Interviewer: The target is UPF0235 protein LCC11_36_59 from Verrucomicrobiota: MAELNVRVIPNASRDEIVGWHAGALKIKTAVAPESGKANKAICALLAKHLGLPKRAVSVLRGQTNSQKCLLVEGLSEAELRERLGG

The starting binder is a nanobody, numbered sequentially along its chain: QVQLQESGGGLVQAGGSLRLSCAASGNIPDIHYFGWYRQAPGKEREFVAGITRRGTNAADSVKGRFTISRDNAKNTVYLQMNSLKPEDTAVYYCAAIDSDDQEAYWGQGTQVTVSS

Computed backbone of the complex, before any changes:
């Protein structure tokens, strides 16, 4: 399992994994910044992108913050970096 | 809603041992992940050890010294800490992730202090 730092930009026109910036993965979401719905949308987007089950991605810290730490199950730190474009 | 309560922290001499416990209570239908984290003053919270149905994982700095285990009947996770060093001094936090929420719940932390 691995940890992933992300920065979330809400109220975007669509959901999108933008890319790396300053050690965090920048993610856009069309979902309003209501914590539970946006967090589930971001976790689902990443799980799909990584080819993992929906429940493999969870919010570890920053549940109400644009800067979040996610837990990714089923990949090592090295595997996660490889799949996200290191 | 999950509530977590850590216990077992305290003061111990270098080379000693402690066993931390974290009991989950409240409305807890299925917890798929328990983790131990620690935070020393002025540092970020860091991973120590985690347990899922697939097994356990530990940070390199504690491998061979710390062991995570779980009692599913009690919804309790443990951290056995052996061969403690002064650099292990931190507040230790328990985290749990419910299968349905995909968000971590955190305990309030327990202080571990290792004297030289």
């Amino acid at each position: 399992m691995a940890e992933l730092n992300v920065r979330v930009i809400p109220n975007a026109s669509r959901d999108e994994i933008v890319g790396w910036h300053a050690g965090a993965l920048k993610i856009k979401t069309a979902v309003a910044p209501e914590s539970g719905k946006a967090n589930k949308a971001i976790c689902a987007l990443l799980a799909k992108h990584l080819g993992l089950p929906k429940r493999a991605v969870s919010v570890l810290r920053g549940q109400t913050n644009s800067q979040k730490c996610l837990l990714v199950e089923g990949l090592s730190e090295a595997e996660l970096r490889e799949r996200l474009g290191g | 809603q999950v509530q977590l309560q850590e216990s077992g922290g305290g003061l111990v001499q270098a080379g000693g041992s402690l066993r931390l416990s974290c009991a989950a209570s409240g409305n807890i239908p299925d917890i798929h992940y328990f983790g131990w984290y620690r935070q020393a003053p002025g540092k970020e919270r860091e991973f120590v050890a985690g347990i899922t149905r697939r097994g356990t994982n530990a940070a390199d700095s504690v491998k061979g010294r710390f062991t995570i285990s779980r009692d599913n009947a009690k919804n309790t996770v443990y951290l056995q800490m052996n061969s403690l060093k002064p650099e292990d001094t931190a507040v230790y936090y328990c985290a749990a992730i419910d299968s349905d929420d995909q968000e971590a719940y955190w305990g309030q932390g327990t202080q571990v202090t290792v004297s030289s």

Where do they meet?

Designer: The binder's CDR3 runs along a target strand, with Gln102 and Ala104 making backbone hydrogen bonds to target Val59. Framework Tyr37 and Trp106 cover target Leu60, while CDR1 and CDR2 reach target Met1, Leu71 and Glu73. All structures and effects here come from computation, not experiment. Each step mutates the reference, meaning the best design so far.

Interviewer: Suppose we introduce Tyr33Phe, Ile97Val and Asp101Ser. What happens to binding?

Designer: Predicted binding stays put, and so does the reference. In CDR1, Phe33 rests on target Met1 and Leu71 as tyrosine does, suggesting the hydroxyl is dispensable here. In CDR3, Val97 still meets target Ser58, and position 101 still only grazes target Lys40.

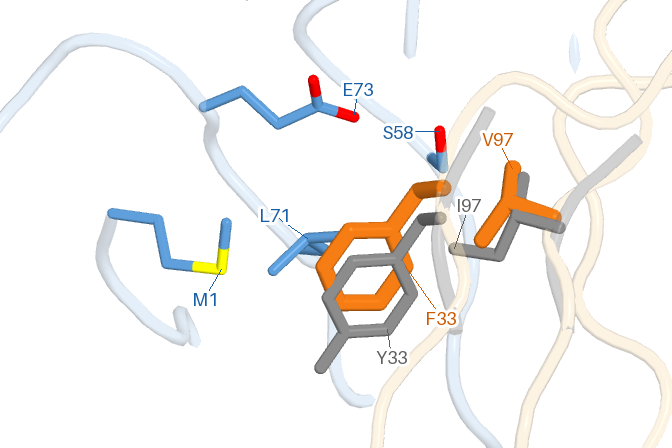
Tyr33Phe and Ile97Val near target Met1, Ser58 and Leu71, with old side chains gray, new ones orange and target residues blue. Throughout, dashed lines are the polar contacts of just the one model drawn; the description keeps to bonds found in a majority of the models.

Interviewer: A colleague thinks Thr52Ser with Asn57Asp binds more poorly than the reference. Is that true?

Designer: No, predicted binding is comparable. In CDR2, Ser52 hydrogen-bonds to target Glu73, which threonine only brushes, and Asp57 trades packing against target Met1 for a hydrogen bond to its backbone. These bonds may merely replace bonds to water. Neither mutation is kept.

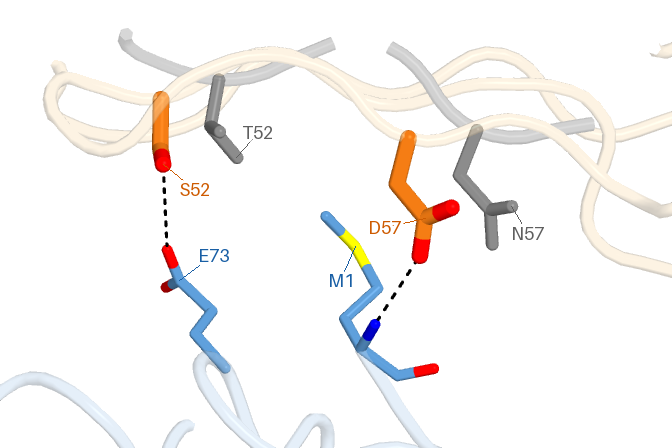
Asn57Asp and Thr52Ser beside target Met1 and Glu73.

Interviewer: Say what His32Tyr with Ala104Leu does to the interaction.

Designer: It is predicted to loosen it greatly, leaving no reliable binding arrangement, so both are dropped. His32, in CDR1, normally hydrogen-bonds to target Glu73. Ala104 lies against target Leu60, its backbone bonded to Val59 and Gln63. Leucine may be too bulky there, though either mutation could be responsible.

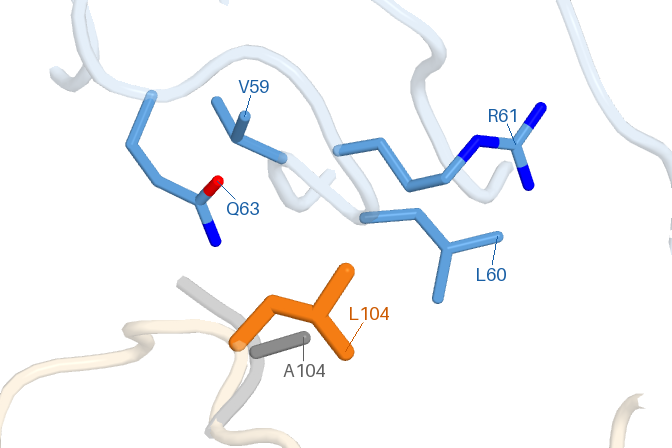
Ala104Leu laid onto the earlier pose, by target Val59, Leu60 and Gln63.

Interviewer: What's the verdict on His32Gly with Glu103Pro?

Designer: Unfavorable: much weaker predicted binding, with no dependable placement. Glycine removes the side chain that bonds to target Glu73. In CDR3, proline removes Glu103's hydrogen bond to target Asn39 and may distort the backbone between the residues that pair with target Val59. The reference stands.

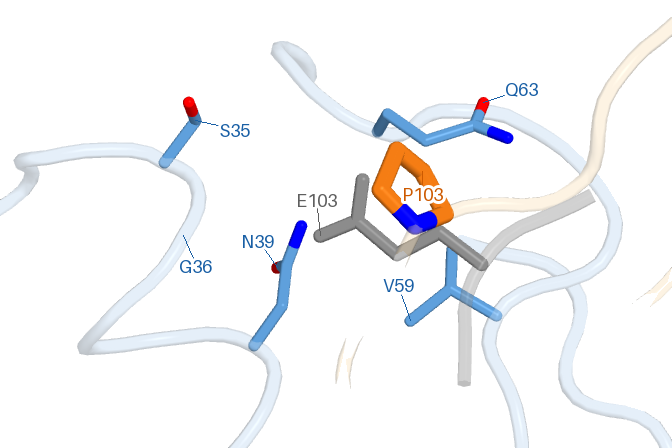
Glu103Pro laid onto the earlier pose, near target Asn39, Val59 and Gln63.

Interviewer: Do Arg54Lys, Ile97Tyr and Ser99Val make this a weaker binder?

Designer: Yes, far weaker in the prediction, which finds no convincing complex, so they are discarded. Binder Arg54, in CDR2, has no steady contact to lose, and Ser99, in CDR3, only skims target Arg55. Ile97 sits against target Ser58, where a tyrosine ring might not fit, but its effect isn't isolated.

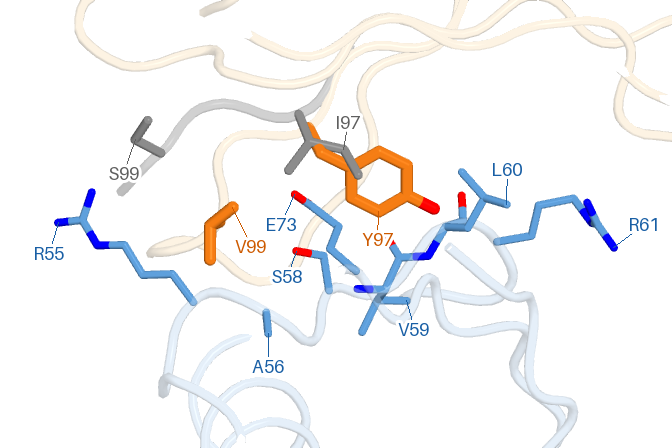
Ile97Tyr and Ser99Val laid onto the earlier pose, near target Arg55 and Ser58.

Interviewer: Do Thr52His, Asn57Tyr and Gln102Ser make the association less stable?

Designer: Yes, it is predicted to be much less stable, with no trustworthy pose. Gln102 hydrogen-bonds to the backbone of target Lys54 and Val57, and serine is probably too short for that. The larger CDR2 residues might also crowd target Glu73 and Met1. None is retained.

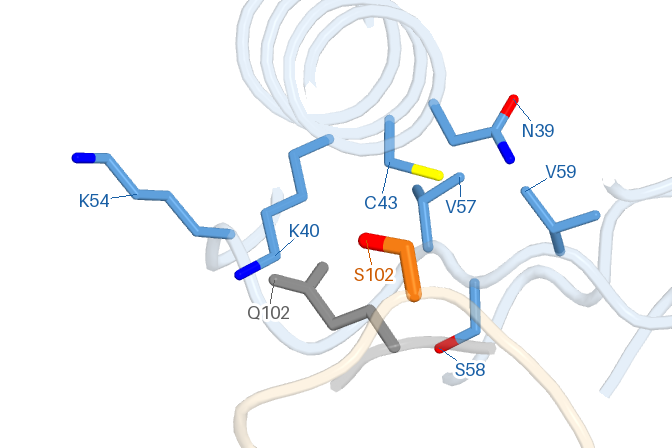
Gln102Ser among target Cys43, Lys54, Val57 and Val59.

Interviewer: Suppose we introduce Asn57Trp, Asp101Glu and Gln102Asn. What happens?

Designer: Predicted binding increases, and this becomes the reference. Trp57 offers target Met1 a broad ring in place of a small amide. Asn102 keeps the hydrogen bonds to target Val57 and Val59 and now nestles against Cys43, though the bond to Lys54 goes. Glu101 only grazes target Lys40 and Ser58. Better packing at 57 or 102 is plausible, but the credit can't be divided.

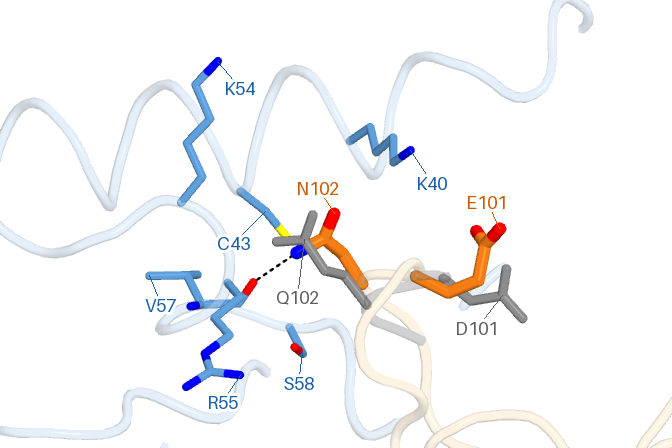
Gln102Asn and Asp101Glu near target Lys40, Cys43, Val57 and Ser58.

Interviewer: My colleague expects Gly55Arg with Ser99Gly to bind more poorly. Do you agree?

Designer: No, it is predicted to bind more strongly, and both carry forward. The binder's new Arg55, in CDR2, makes no steady contact, and Gly99 touches the target's Arg55 as faintly as serine does. Binder Trp57 gains packing against target Glu73, so the loops may settle differently, but the mutated residues' own contacts don't explain the gain.

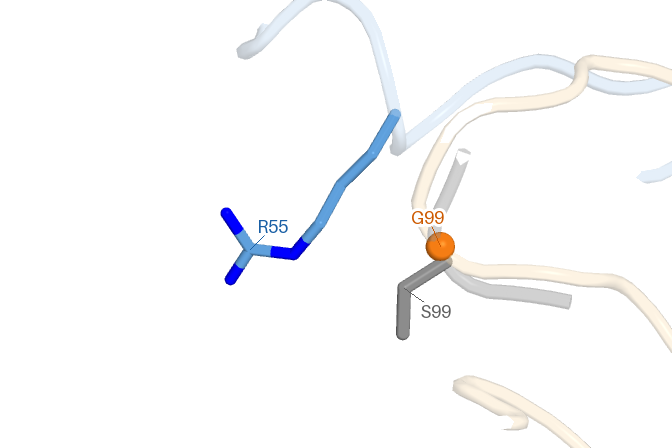
Ser99Gly beside target Arg55.

Interviewer: What do Thr52Glu, Asp100Trp and Ala104Val do to the interaction?

Designer: They loosen it severely in the model, which can't place the binder with confidence, so all are dropped. Glu52 would bring negative charge near target Glu73, and Trp100 adds bulk where CDR3 brushes target Lys40. Val104, like leucine earlier, may crowd the backbone pairing with target Val59.

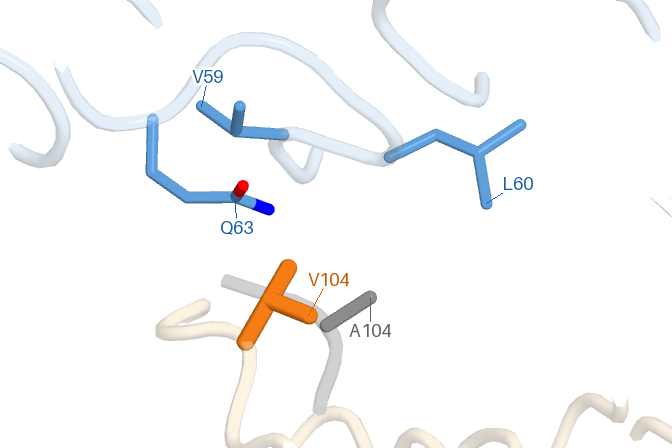
Ala104Val against target Val59, Leu60 and Gln63.

Interviewer: And the verdict on Tyr33Phe with Trp57Leu?

Designer: Unfavorable: predicted binding is far weaker, the pose is uncertain, and the reference holds. Phe33 is tolerated in the first step, so suspicion falls on Leu57, which may not span target Met1 and Glu73 as tryptophan does. That is tentative, since the earlier designs manage with small polar residues there.

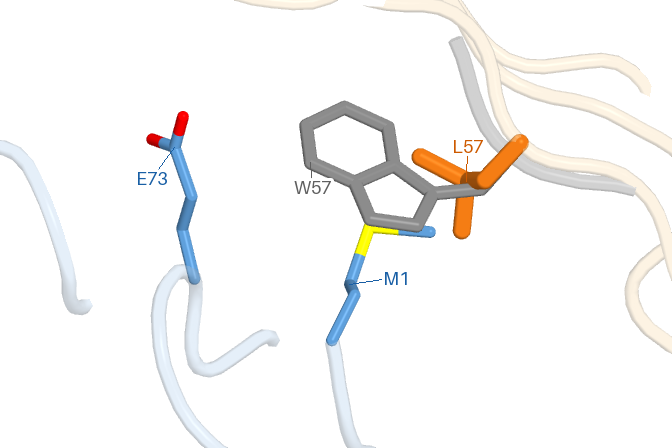
Trp57Leu laid onto the earlier pose, by target Met1 and Glu73.

Interviewer: Does Glu101Asp with Glu103Pro make a weaker binder?

Designer: Yes, a much weaker one by prediction, without a credible pose, and it is set aside. Asp101 merely restores the starting residue at a marginal contact. Proline is the likelier cause, again removing the hydrogen bond to target Asn39 and constraining the backbone along the target strand.

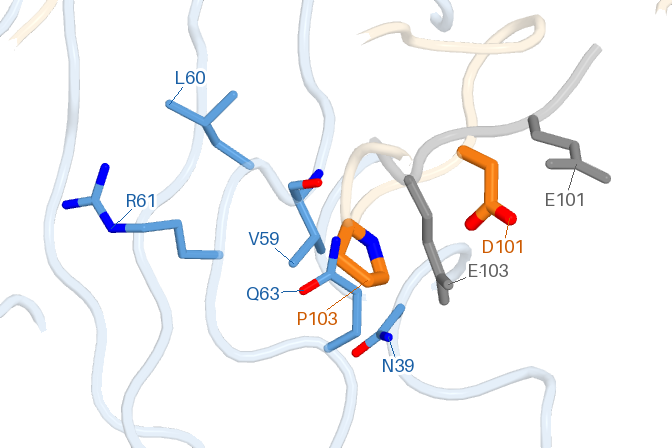
Glu103Pro and Glu101Asp laid onto the earlier pose, near target Asn39, Val59 and Gln63.

Interviewer: Does Ile97Val with Glu103Thr make the association less stable?

Designer: No, it is predicted to become more stable, giving a new reference. Thr103 gives up target Asn39 and hydrogen-bonds to Gln63, while Val97 only lightly touches target Ser58 and Leu71. Elsewhere, binder Asp30 in CDR1 and Asp100 in CDR3 form salt bridges with target Arg55, and Gly99's backbone bonds to it too. The smaller side chains may let the loops shift toward that arginine. Val97 brings no gain in the first step, which tentatively points to threonine.

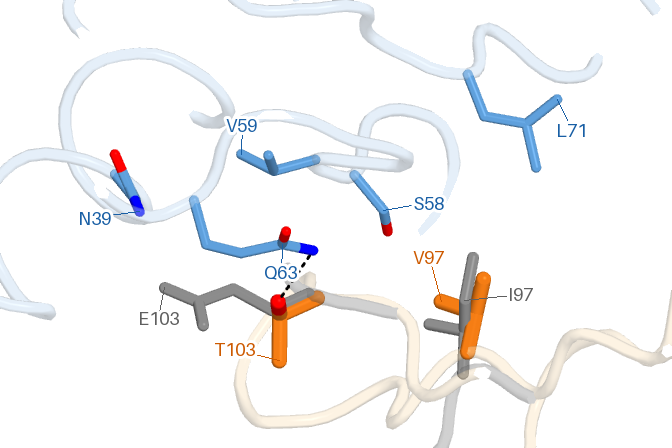
Glu103Thr and Ile97Val near target Asn39, Ser58, Gln63 and Leu71.

Interviewer: Say we introduce Tyr33His and Thr103Leu. What happens to binding?

Designer: Predicted binding decreases sharply, so neither stays. His33 still meets target Met1 but loses Leu71, perhaps being too small and polar for that greasy patch. Leu103 touches target Gln63 but has no hydroxyl to bond with it. Binder His32 and Gly99 also lose contacts with target Arg55, and Trp57 slips off target Glu73.

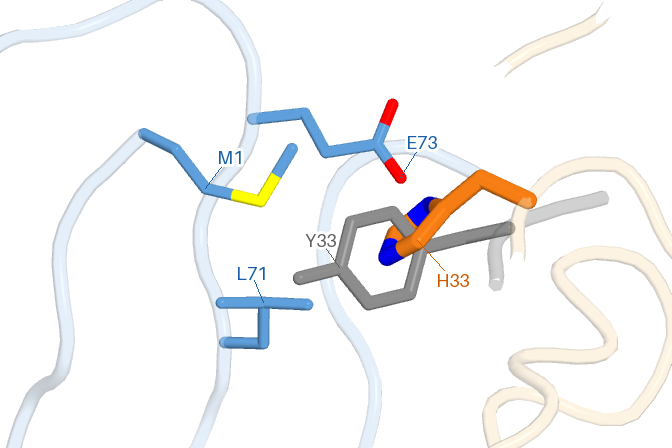
Tyr33His beside target Met1, Leu71 and Glu73.

Interviewer: Is my colleague right that Asp30Gly with Asn102Phe binds more poorly?

Designer: Yes, far more poorly according to the prediction, and both are rejected. Gly30 forfeits the salt bridge to target Arg55. In this reference, Asn102 hydrogen-bonds to the backbone of both target Lys54 and Val57. Phenylalanine leans on target Lys40 and Cys43 and keeps the backbone pairing with Val59, but its ring cannot supply the other bonds.

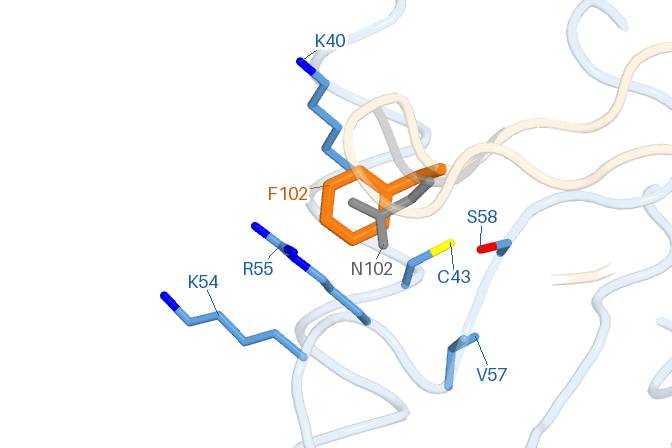
Asn102Phe among target Lys40, Cys43, Lys54 and Val57.

Interviewer: Say what Trp57Met with Asn102Phe does to the interaction.

Designer: It loosens it drastically in the prediction, leaving no well-defined complex, so the reference remains. Methionine offers target Met1 and Glu73 less surface than tryptophan, and phenylalanine again lacks the amide that bonds to the target's backbone. Both could contribute.

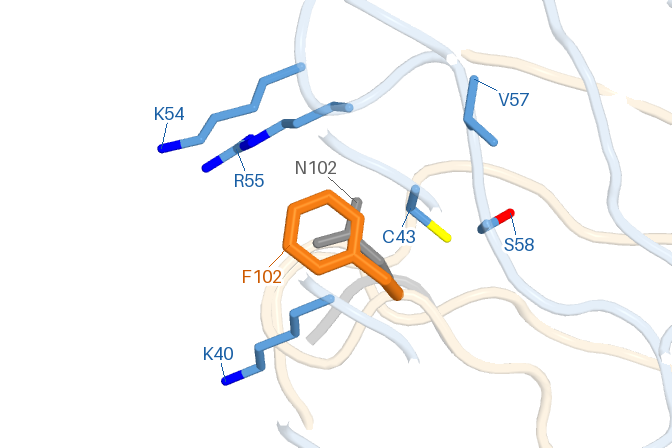
Asn102Phe near target Cys43, Lys54 and Val57.

Interviewer: What's the verdict on Asn102Asp with Thr103Leu?

Designer: Unfavorable: much weaker predicted binding and no reliable pose, so neither is adopted. Aspartate has asparagine's shape, but its charged side chain cannot donate hydrogen bonds and would probably be repelled by the backbone carbonyls of target Lys54 and Val57. Leucine also removes the bond to target Gln63.

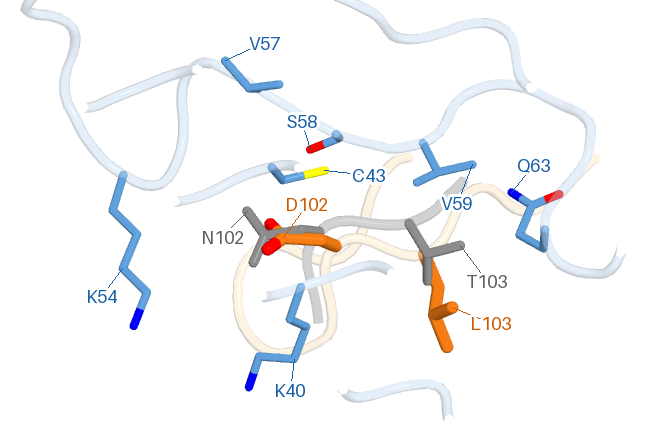
Asn102Asp and Thr103Leu laid onto the earlier pose, near target Lys54, Val57 and Gln63.

Interviewer: Does Asp30Ile with Asn102Ser make it a weaker binder?

Designer: Yes, far weaker as modelled, with the binder's position unresolved, and the pair is dropped. Isoleucine has no charge to offer target Arg55. Serine can donate a hydrogen bond but probably falls short of target Lys54 and Val57.

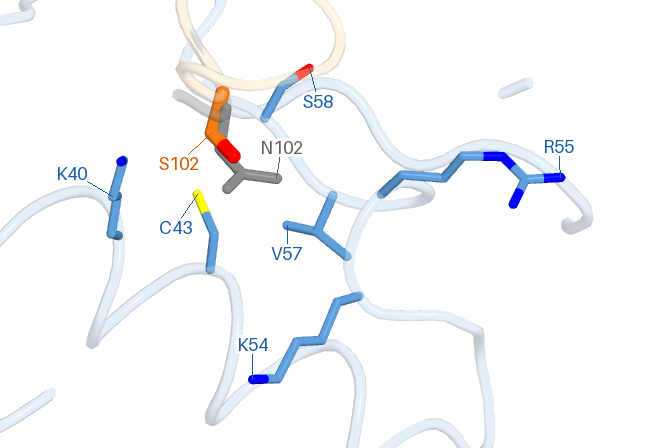
Asn102Ser near target Cys43, Lys54 and Val57.

Interviewer: Does Gly99Ser with Asn102Asp make the association less stable?

Designer: Yes, predicted stability falls steeply and no clear pose emerges, so the reference is unchanged. Serine might disturb Gly99's backbone bond to target Arg55, but earlier designs dock with serine there. Aspartate's missing donor at 102 is the stronger suspect.

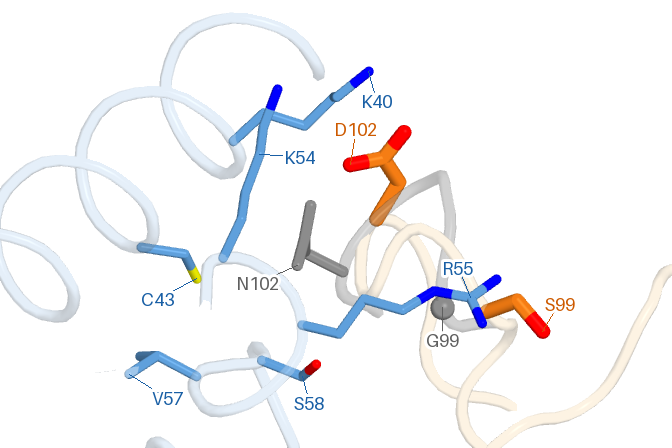
Asn102Asp and Gly99Ser laid onto the earlier pose, near target Lys54, Arg55 and Val57.

Interviewer: Suppose we introduce Asp30Gly and Asn102Gln. What happens?

Designer: Predicted binding decreases, though not drastically, and neither is kept. Gln102 preserves asparagine's contacts, but Gly30 loses the salt bridge to target Arg55. The backbone bonds from binder Gly99 and Asp100 to target Arg55 and Lys40 also go. This differs from the Asp30Gly and Asn102Phe variant only at 102, so the milder loss supports an amide over a ring there.

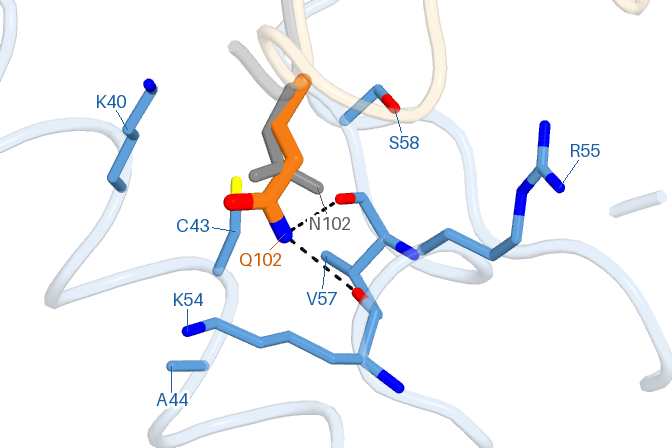
Asn102Gln among target Cys43, Lys54, Val57 and Ser58.

Interviewer: Which design comes out best overall?

Designer: The one carrying Gly55Arg, Asn57Trp, Ile97Val, Ser99Gly, Asp101Glu, Gln102Asn and Glu103Thr. Its interface is confidently modelled, and it is predicted to bind far better than the start: QVQLQESGGGLVQAGGSLRLSCAASGNIPDIHYFGWYRQAPGKEREFVAGITRRRTWAADSVKGRFTISRDNAKNTVYLQMNSLKPEDTAVYYCAAVDGDENTAYWGQGTQVTVSS

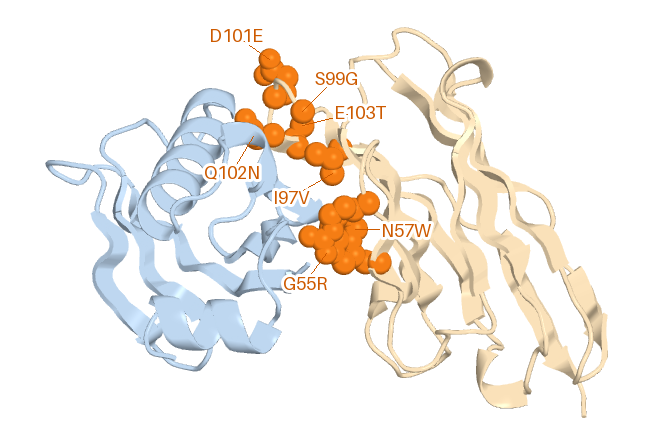
The whole final complex, with the target pale blue, the binder pale orange and side chains that differ from the start as orange spheres.

Interviewer: So what does this target want from a binder?

Designer: The predictions favor a CDR3 whose backbone pairs with target Val59, with a neutral amide at binder position 102 for the backbone of target Lys54 and Val57, threonine at 103 for target Gln63, and a small alanine at 104. Binder Tyr37 and Trp106 cover target Leu60, while a tyrosine or phenylalanine at 33 and tryptophan at 57 cover target Met1 and its neighbors. Binder His32 bonds to target Glu73, and aspartates at 30 and 100 suit target Arg55.

Because the mutations come in groups, the warnings are inferences. The predictions disfavor serine, aspartate or phenylalanine at 102, proline or leucine at 103, extra bulk at 97 or 104, and giving up the negative charge at 30.